The surface this binder covers is mostly greasy, a patch where a helix lies beside strands, with acidic side chains around it. It belongs to a DUF3846 domain-containing protein from Bacillaceae, and the binder is a nanobody, a single antibody domain that grips with three loops. Every structure and every binding outcome here comes from computer modelling, not from a laboratory measurement.

Target sequence: MSTISVLMVEPSKRPSIISIENDLSTFENIVNGPLDMQPFFRSPYKIVCNVDNGYELTYGKRKPKESFFIVKHDGDFRSIDRTEAEEVRDHLKEKMKKWK

Starting nanobody: QVQLVESGGGLVQAGGSLRLSCAASGRTSSIYAIGWFRQAPGKEREIVGAILLDLGMAYYADSVRGRVTISRDYAQNTVYLQMNSLKPEDTAVYYCAALLPRRRRNYRDEEGYDYWGQGTQVTVSS

Backbone model:
Amino acid sequence: MSTISVLMVEPSKRPSIISIENDLSTFENIVNGPLDMQPFFRSPYKIVCNVDNGYELTYGKRKPKESFFIVKHDGDFRSIDRTEAEEVRDHLKEKMKKWK
Amino acid sequence: QVQLVESGGGLVQAGGSLRLSCAASGRTSSIYAIGWFRQAPGKEREIVGAILLDLGMAYYADSVRGRVTISRDYAQNTVYLQMNSLKPEDTAVYYCAALLPRRRRNYRDEEGYDYWGQGTQVTVSS
């Protein structure tokens, strides 16, 4: 098992870069359920989320109730490194401003 | 719609290996996951594992404890179940099934799967 760095978004916490195990059970535990994956910002960034929250993250105006994270994926999951993290975080902040 | 056909079943000695195939046809681009299930005589059908096609990640049930690998051949729309170190208790009819993305569907539960193959028999002799 290897670890990857992701931009973690937890309810009531500021988004932060953390390292997680790169495996399905870890991802499921973080998002509290079965996974969905959606485009974010630009390739290769993706949101990994609970299938129940995917639509709200893309099109909704409501704050998601479960954790989700942003990661790179282009066939494999890869870390968000420190040089790109600020730009990714800024884009997330703009998206979050639209939530009530 | 989606059609699924399993193949590769047969008789194998305990300790042996077997690779099952699940060939998918029809509207396969909408498939979120392919699951492998098995039903032994007198038992309820149980999940063996599932592959999440876009994520490229696979789930495995505890009962197969690192003895199986699920993989896919994207070019041929085929998913494989490689089974190693086979035991007599692995004797069952094995099914593949397709999960389409719908709200609140869990790839670990058979209730979420809409399309099923007819099954292939695996018999492991002692």

Residues are numbered straight along each chain, not by an antibody scheme. In the starting model, Leu52, Leu55 and Met57 of the binder's second loop cover the greasy patch: Leu52 meets the target's Leu24, Leu55 meets Leu35, Met37 and Phe77, and Met57 sits among Asp23, Leu24, Phe27 and Phe77. Tyr32, in the first loop, hydrogen-bonds to the backbone of target Leu35. In the third loop, Asn106 and Tyr107 rest against Pro34, Tyr107 also contacts Leu24 and hydrogen-bonds to Glu28, and Arg108 forms a salt bridge with Glu28. This is the first parent sequence.

Does Ala58Gly reduce binding to the target? Ala58 is at the end of the binder's second loop, where its small side chain only grazes target Leu24.

Prediction: No, binding holds. Gly58 grazes Leu24 in the same way. The likely reason is that so small a side chain had little contact to lose. The parent sequence stays as it is.

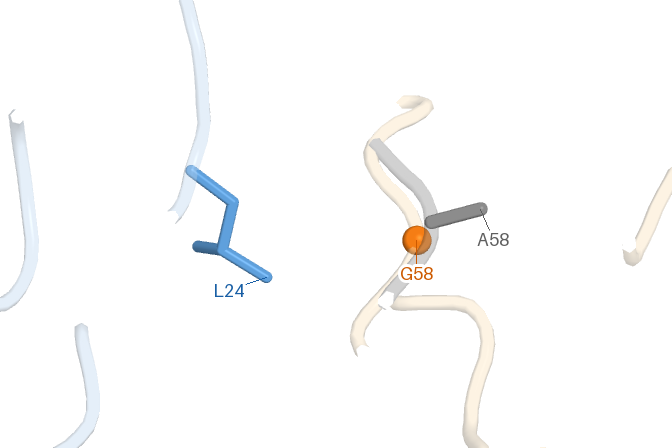
Ala58Gly in close-up near target Leu24, with the old side chain in gray, the new one in orange and the target in blue. The close-ups each come from a single predicted structure, whose polar contacts are dashed; the text goes by what most predictions agree on, which may be fewer bonds.

Had Leu52Pro and Tyr59Phe been chosen together, would the binder have held onto the target more firmly? In the parent sequence, Leu52 lies against target Leu24, and Tyr59 makes only slight contact with the same residue.

Prediction: No, less firmly. The model no longer places the binder with confidence, so there are no new contacts to read. Proline is smaller and stiffer than leucine and may fill the space beside Leu24 poorly, but the pair was not separated. Neither substitution is kept.

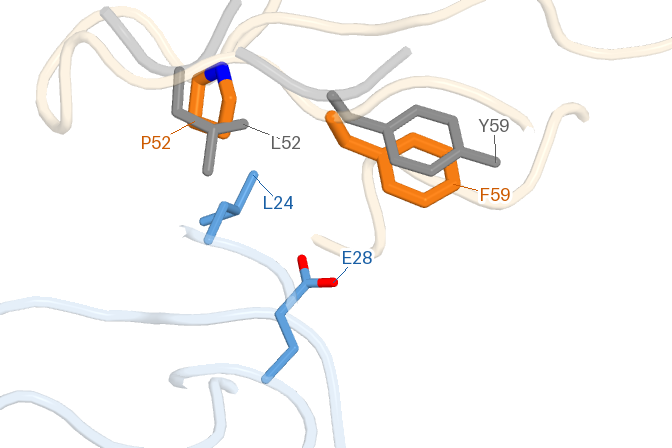
Leu52Pro and Tyr59Phe in close-up, with target residues Leu24 and Glu28.

Would Met57Arg, Asn106Asp and Arg108Lys likely compromise the hold of the binder on the target? Met57 is surrounded by the target's Asp23, Leu24, Phe27 and Phe77. Asn106 touches Pro34, and Arg108 pairs with Glu28.

Prediction: Yes, likely compromising it. Again the model settles on no reliable placement. One plausible strain is arginine's charge at position 57, next to Leu24 and two phenylalanines, though three substitutions at once leave the cause open. The parent sequence is unchanged.

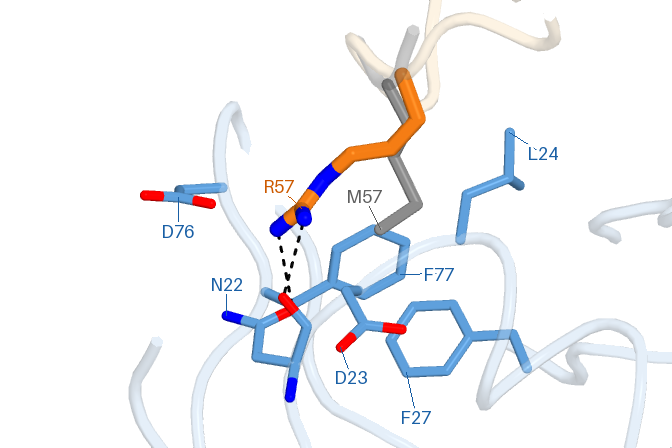
Met57Arg in close-up, with target residues Asn22, Asp23, Leu24, Phe27, Asp76 and Phe77.

Gain, loss or no change from Ala58Trp? This is the position that grazes Leu24, now offered the bulkiest side chain of all.

Prediction: No change. Trp58 still only grazes Leu24. Elsewhere the model adds a hydrogen bond from the backbone of Leu55 to target His73, and contacts from Tyr59 to Leu24 and Arg103 to Tyr55, yet the expected binding stays level. Position 58 probably lies too far to the side for size to matter much. The parent sequence stands.

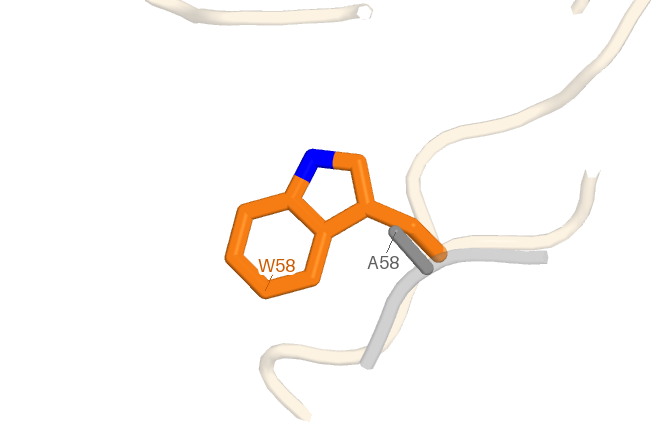
Ala58Trp in close-up, at a spot with no target residue near enough to be drawn.

Does Leu55Arg reduce binding to the target? Leu55 is in the middle of the second loop, with its side chain against the target's Leu35, Met37 and Phe77.

Prediction: Yes, it reduces it, and by a wide margin. The model finds no dependable placement for this design. The likely reason is that a charged side chain is costly to bury against three greasy ones. Leu55 stays.

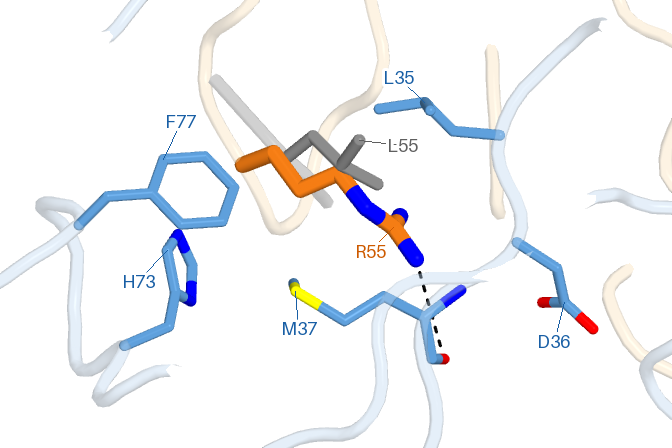
Leu55Arg in close-up, with target residues Leu35, Asp36, Met37, His73 and Phe77.

Had Gly56Asn been chosen, would the binder have held onto the target more firmly? Gly56 sits beside Leu55 and, having no side chain, makes no lasting contact with the target.

Prediction: Yes, much more firmly. Asn56 hydrogen-bonds to the backbone of target Gly75 and to Asp76. The binder also shifts in the model: the backbone of Leu55 now bonds to His73, Arg104 reaches Val51, and Arg105 reaches Pro34. A polar side chain where there was none probably supplies much of the gain, although the shift may contribute. Asn56 is carried forward in the new parent sequence.

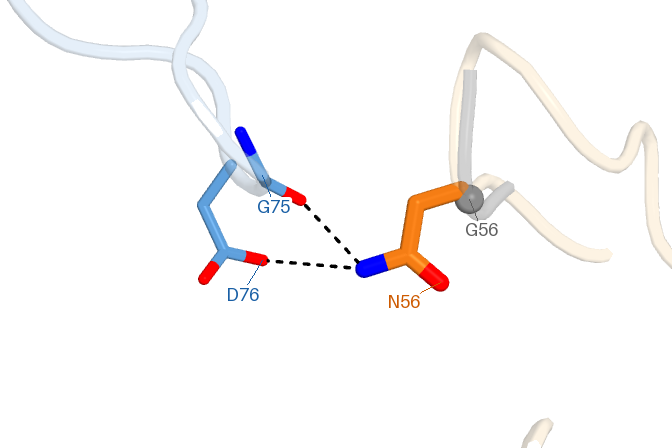
Gly56Asn in close-up, with target residues Gly75 and Asp76.

Would Arg104Lys likely compromise the hold of the binder on the target? In the new parent sequence, Arg104 of the third loop forms a salt bridge with target Asp36 and rests against Val51.

Prediction: Yes, severely. Lys104 makes no lasting contact, and both of Asn56's hydrogen bonds disappear as well. Lysine keeps the positive charge, so charge alone seems not to be enough here; its different shape may not suit the spot. Arg104 stays.

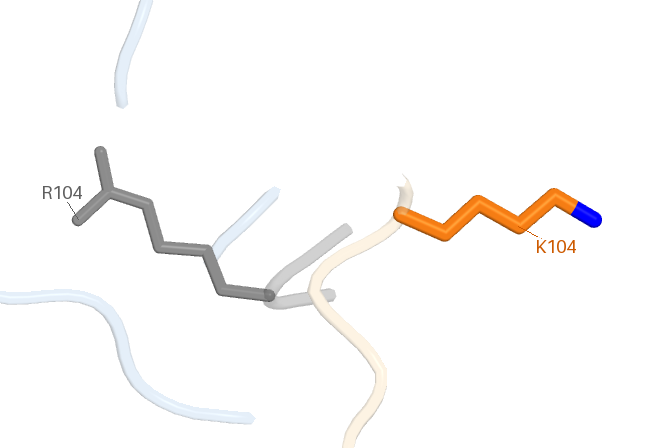
Arg104Lys in close-up, with the old binder laid onto the new pose and no target residue near enough to be drawn.

Gain, loss or no change from Glu110Pro? Glu110 is late in the third loop and has no steady contact with the target.

Prediction: Loss, and a large one. Pro110 touches nothing either, and the only listed contact to go is Arg105 against Pro34. That seems too little to explain the drop. Proline restricts a backbone, so it may disturb the shape of the loop, but the contacts do not show this. Glu110 stays.

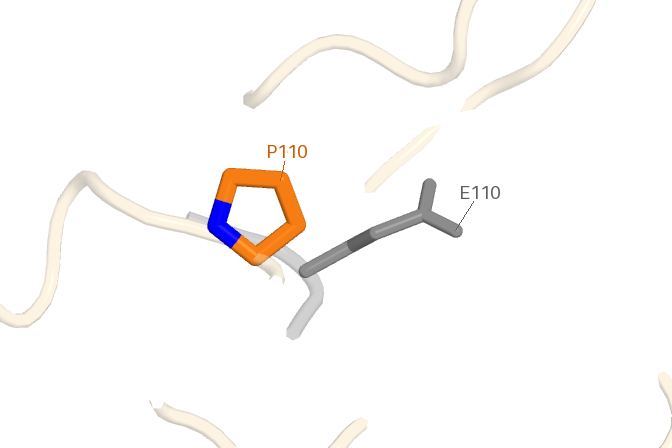
Glu110Pro in close-up, with no target residue near enough to be drawn.

Does Asp54Ser reduce binding to the target? Asp54, next to Leu55 in the second loop, lightly touches the target's Met37 and His73.

Prediction: Yes, it reduces it strongly. Ser54 still brushes Met37, and Leu55 gains contact with Met37. Against that, Asn56 loses its bonds to Gly75 and Asp76, and Arg104 loses its salt bridge with Asp36. Those losses plausibly account for the result, though how Asp54 supports those neighbors is not clear from the model. Asp54 stays.

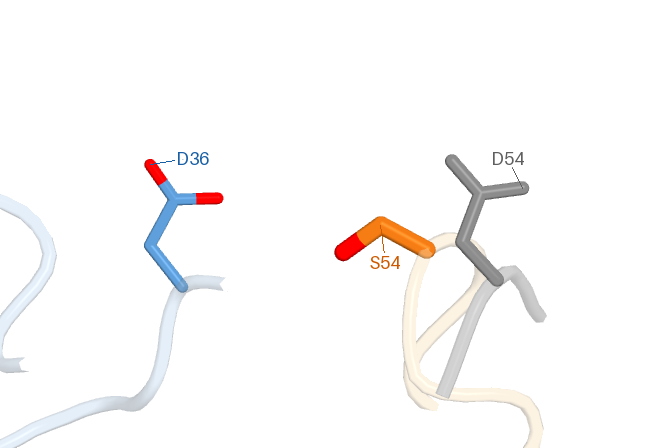
Asp54Ser in close-up, with target residue Asp36.

Had Leu55Phe and Asp109Thr been chosen together, would the binder have held onto the target more firmly? Leu55 rests on Leu35 and Phe77, while its backbone bonds to His73. Asp109, in the third loop, has no steady contact.

Prediction: No, less firmly. Phe55 actually covers more of the target, touching Leu35, Asp36, Met37, Val48 and Phe77. But the binder shifts, and the Asn56 hydrogen bonds and the Arg104 salt bridge with Asp36 are gone. The extra greasy contact probably does not repay those polar losses. Neither substitution is kept.

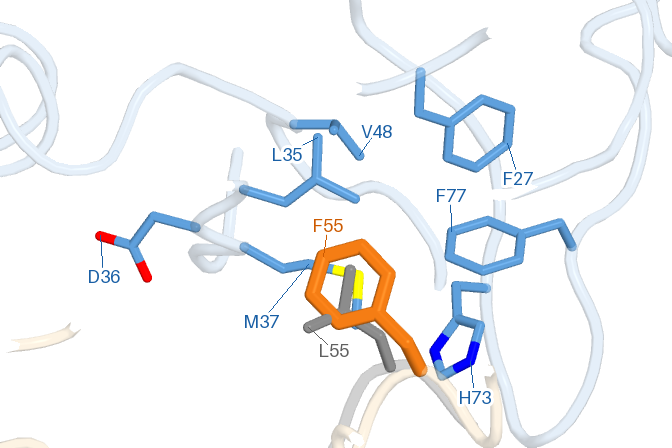
Leu55Phe in close-up, with target residues Phe27, Leu35, Asp36, Met37, Val48, His73 and Phe77.

Would Tyr107Phe and Arg108Gly likely compromise the hold of the binder on the target? Both third-loop residues address target Glu28: Tyr107 through a hydrogen bond and close contact, Arg108 through a salt bridge.

Prediction: Yes, badly. The model offers no trustworthy placement. Phenylalanine lacks tyrosine's hydroxyl and glycine lacks arginine's charge, so Glu28 probably loses its partners, but the pair does not show which loss matters more. The parent sequence keeps both residues.

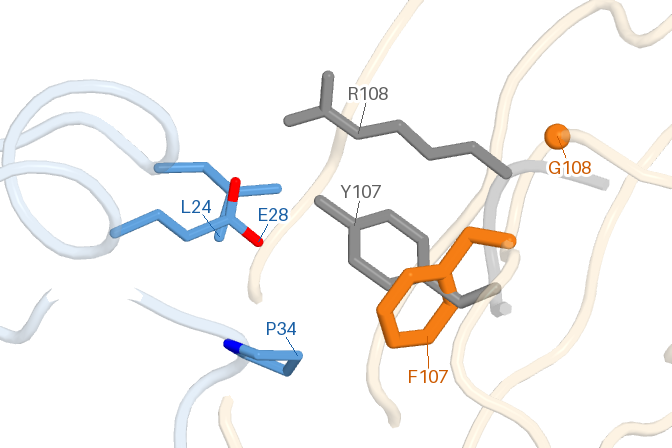
Tyr107Phe and Arg108Gly in close-up, laid onto the earlier design's pose, with target residues Leu24, Glu28 and Pro34.

Gain, loss or no change from Pro101Lys with Asn106Asp? Both residues are in the third loop, and in the current parent sequence neither has a steady contact with the target.

Prediction: Gain. Asp106 now rests against Pro34, as does Tyr107, while Lys101 touches nothing. Arg104 moves its packing from Val51 to Asp36, and Leu55 reaches Met37. There are costs too: Leu52 leaves Leu24, and Asn56 gives up its bond to Asp76. The added contacts at Pro34 may help, but the credit cannot be divided between the two substitutions. Both are carried forward.

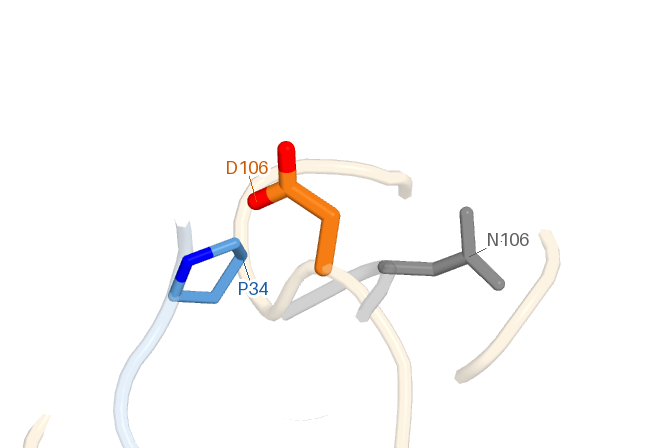
Asn106Asp in close-up, with the old binder laid onto the new pose and target residue Pro34.

Does Asp54His with Arg105Gln reduce binding to the target? Asp54 grazes Met37 and His73, and Arg105 grazes Val51.

Prediction: Yes, it reduces it strongly. His54 looks busy, with hydrogen bonds to Asp36 and the backbone of Met37 and packing on Met37. Gln105 touches nothing steadily, and Arg104 loses both its packing and its salt bridge with Asp36. Losing that charge pair may outweigh the new bonds, though with two substitutions this remains a guess. Neither is kept.

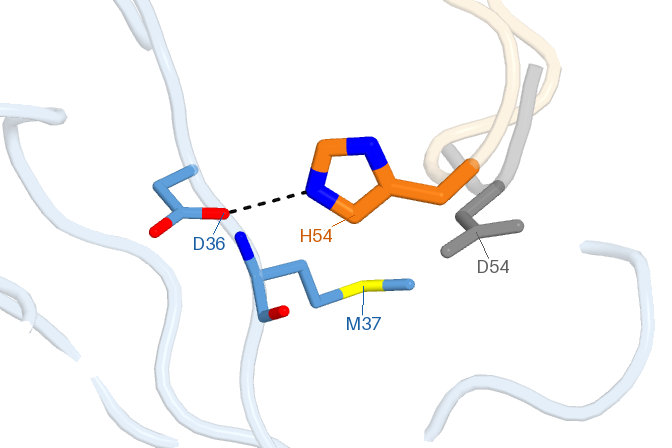
Asp54His in close-up, with target residues Asp36 and Met37.

Had Asp54Leu, Arg104Trp and Tyr107Thr been chosen together, would the binder have held onto the target more firmly? Asp54 makes its light contacts with Met37 and His73, Arg104 pairs with Asp36, and Tyr107 bonds to Glu28 and leans on Pro34.

Prediction: No, far less firmly. No confident placement emerges. Tryptophan cannot replace arginine's charge opposite Asp36, which is one likely weakness, but the three substitutions cannot be told apart. The parent sequence is unchanged.

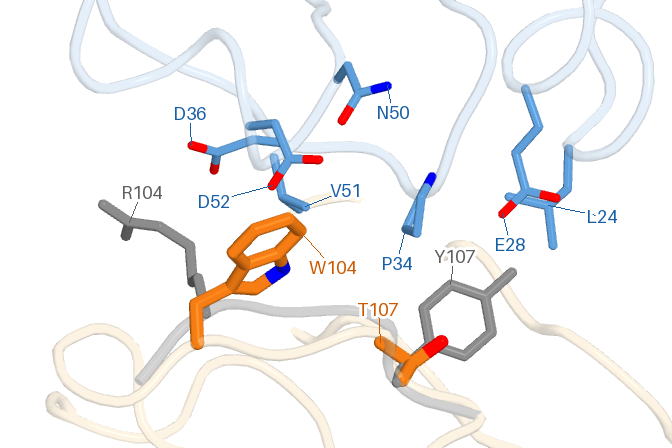
Arg104Trp and Tyr107Thr in close-up, laid onto the earlier design's pose, with target residues Leu24, Glu28, Pro34, Asp36, Asn50, Val51 and Asp52.

Would Leu55Phe and Glu110Pro likely compromise the hold of the binder on the target? Leu55 now touches Leu35, Met37 and Phe77, with its backbone bonded to His73. Glu110 still has no steady contact.

Prediction: Yes, likely compromising it. Phe55 keeps the His73 bond and spreads over Leu35, Asp36, Met37, Val48 and Phe77, but Asp106 and Tyr107 both come away from Pro34. Proline in the third loop may be behind that loss, which would fit the earlier Glu110Pro design. Neither substitution is kept.

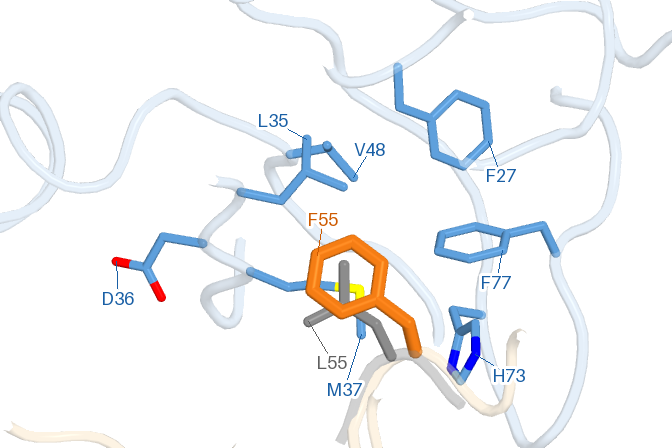
Leu55Phe in close-up, in the design that also carries Glu110Pro, with target residues Phe27, Leu35, Asp36, Met37, Val48, His73 and Phe77.

Gain, loss or no change from Arg104Asn with Arg105Val? Arg104 holds Asp36 by charge and contact, while Arg105 grazes Val51.

Prediction: No change. The backbone of Asn104 bonds to target Asp52, and Val105 rests on Pro34, while Asp106 and Tyr107 leave Pro34. The new contacts probably offset the lost salt bridge. The parent sequence keeps both arginines.

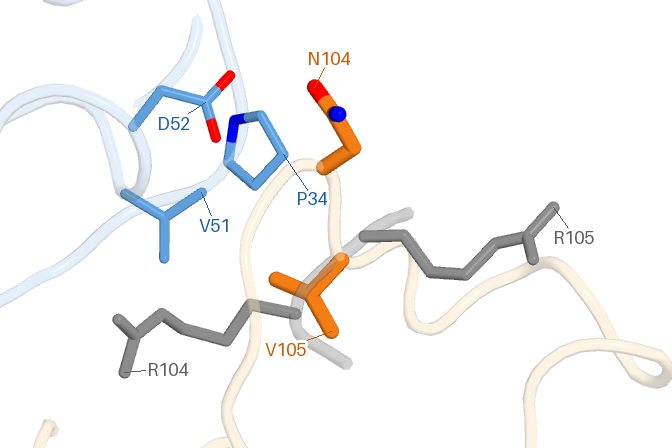
Arg104Asn and Arg105Val in close-up, with the old binder laid onto the new pose and target residues Pro34, Val51 and Asp52.

Does the trio Leu55Phe, Arg108Lys and Asp109Thr reduce binding to the target? Leu55 covers Leu35, Met37 and Phe77 and bonds to His73 through its backbone, Arg108 pairs with Glu28, and Asp109 touches nothing steadily.

Prediction: No, it increases it. Phe55 keeps those contacts and adds Asp36. Lys108 lets go of Glu28, and Thr109 stays clear of the target. Arg105 takes over from Arg104 at Asp36, forming a salt bridge there and a hydrogen bond to the backbone of Leu35, and Leu52 returns to Leu24. A broad aromatic ring suits this greasy patch, but the gain belongs to the trio. All three are carried forward.

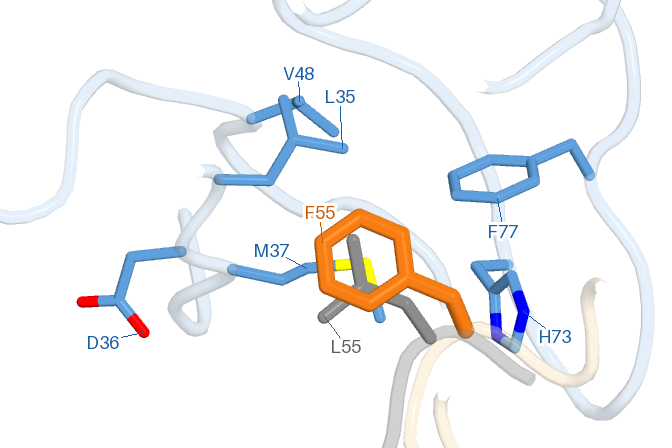
Leu55Phe in close-up, in the design that also carries Arg108Lys and Asp109Thr, with target residues Leu35, Asp36, Met37, Val48, His73 and Phe77.

Had Tyr32Asn been chosen, would the binder have held onto the target more firmly? Tyr32, in the first loop, hydrogen-bonds to the backbone of target Leu35.

Prediction: No, far less firmly. Asn32 makes no steady contact, and Arg105 loses Leu35, Asp36 and Val51. Phe55 gains Leu24 and Phe27, and Lys108 pairs with Glu28, without making up the difference. Asparagine is smaller than tyrosine and probably falls short. Tyr32 stays.

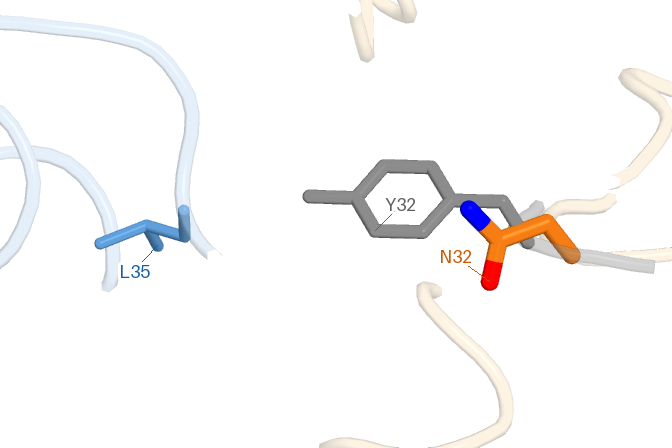
Tyr32Asn in close-up, with target residue Leu35.

That leaves the parent sequence from the Leu55Phe trio as the best design overall, predicted to bind far better than the starting nanobody. It carries Leu55Phe, Gly56Asn, Pro101Lys, Asn106Asp, Arg108Lys and Asp109Thr.

Final sequence: QVQLVESGGGLVQAGGSLRLSCAASGRTSSIYAIGWFRQAPGKEREIVGAILLDFNMAYYADSVRGRVTISRDYAQNTVYLQMNSLKPEDTAVYYCAALLKRRRRDYKTEEGYDYWGQGTQVTVSS

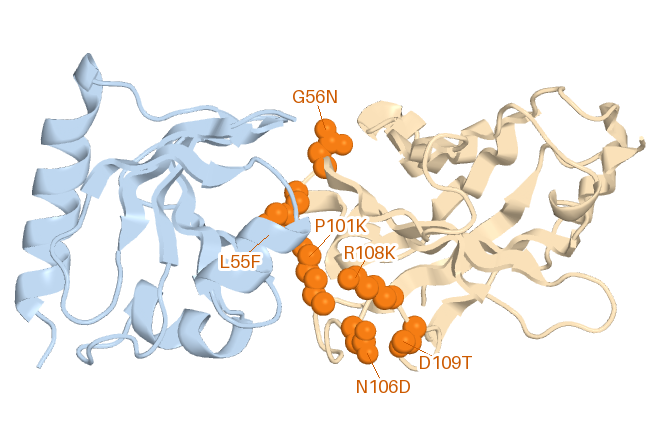
The whole final complex, with the target in pale blue, the binder in pale orange and the side chains that differ from the start as orange spheres.

What does this target want from a binder? The predictions favor greasy side chains in the second loop, at 52, 55 and 57, facing Leu24, Leu35, Met37 and Phe77. Arginine at 55 fails clearly. Phenylalanine there belongs to one improved design and two weakened ones, so its value seems to depend on its company. Arginine at 57 and proline at 52 also look unwise, though neither was tried alone.

The clearest single lesson is position 56, where asparagine alone brings a large predicted gain by bonding near Gly75. Next to it, aspartate at 54 is worth keeping: serine alone costs a great deal, and histidine and leucine fare no better in company.

Tyrosine is favored at 32, for the backbone of Leu35, and probably at 107, for Glu28. Asp36 appears to want an arginine, from 104 or 105. Lysine at 104 alone does badly, yet losing both arginines together is tolerated in a later parent sequence, so this rule is soft. The salt bridge from 108 to Glu28 looks dispensable, since the final model lacks it. Lysine at 101 and aspartate at 106 help as a pair. Position 58 accepts glycine or tryptophan alike, and proline at 110 is best avoided, even though that residue never touches the target.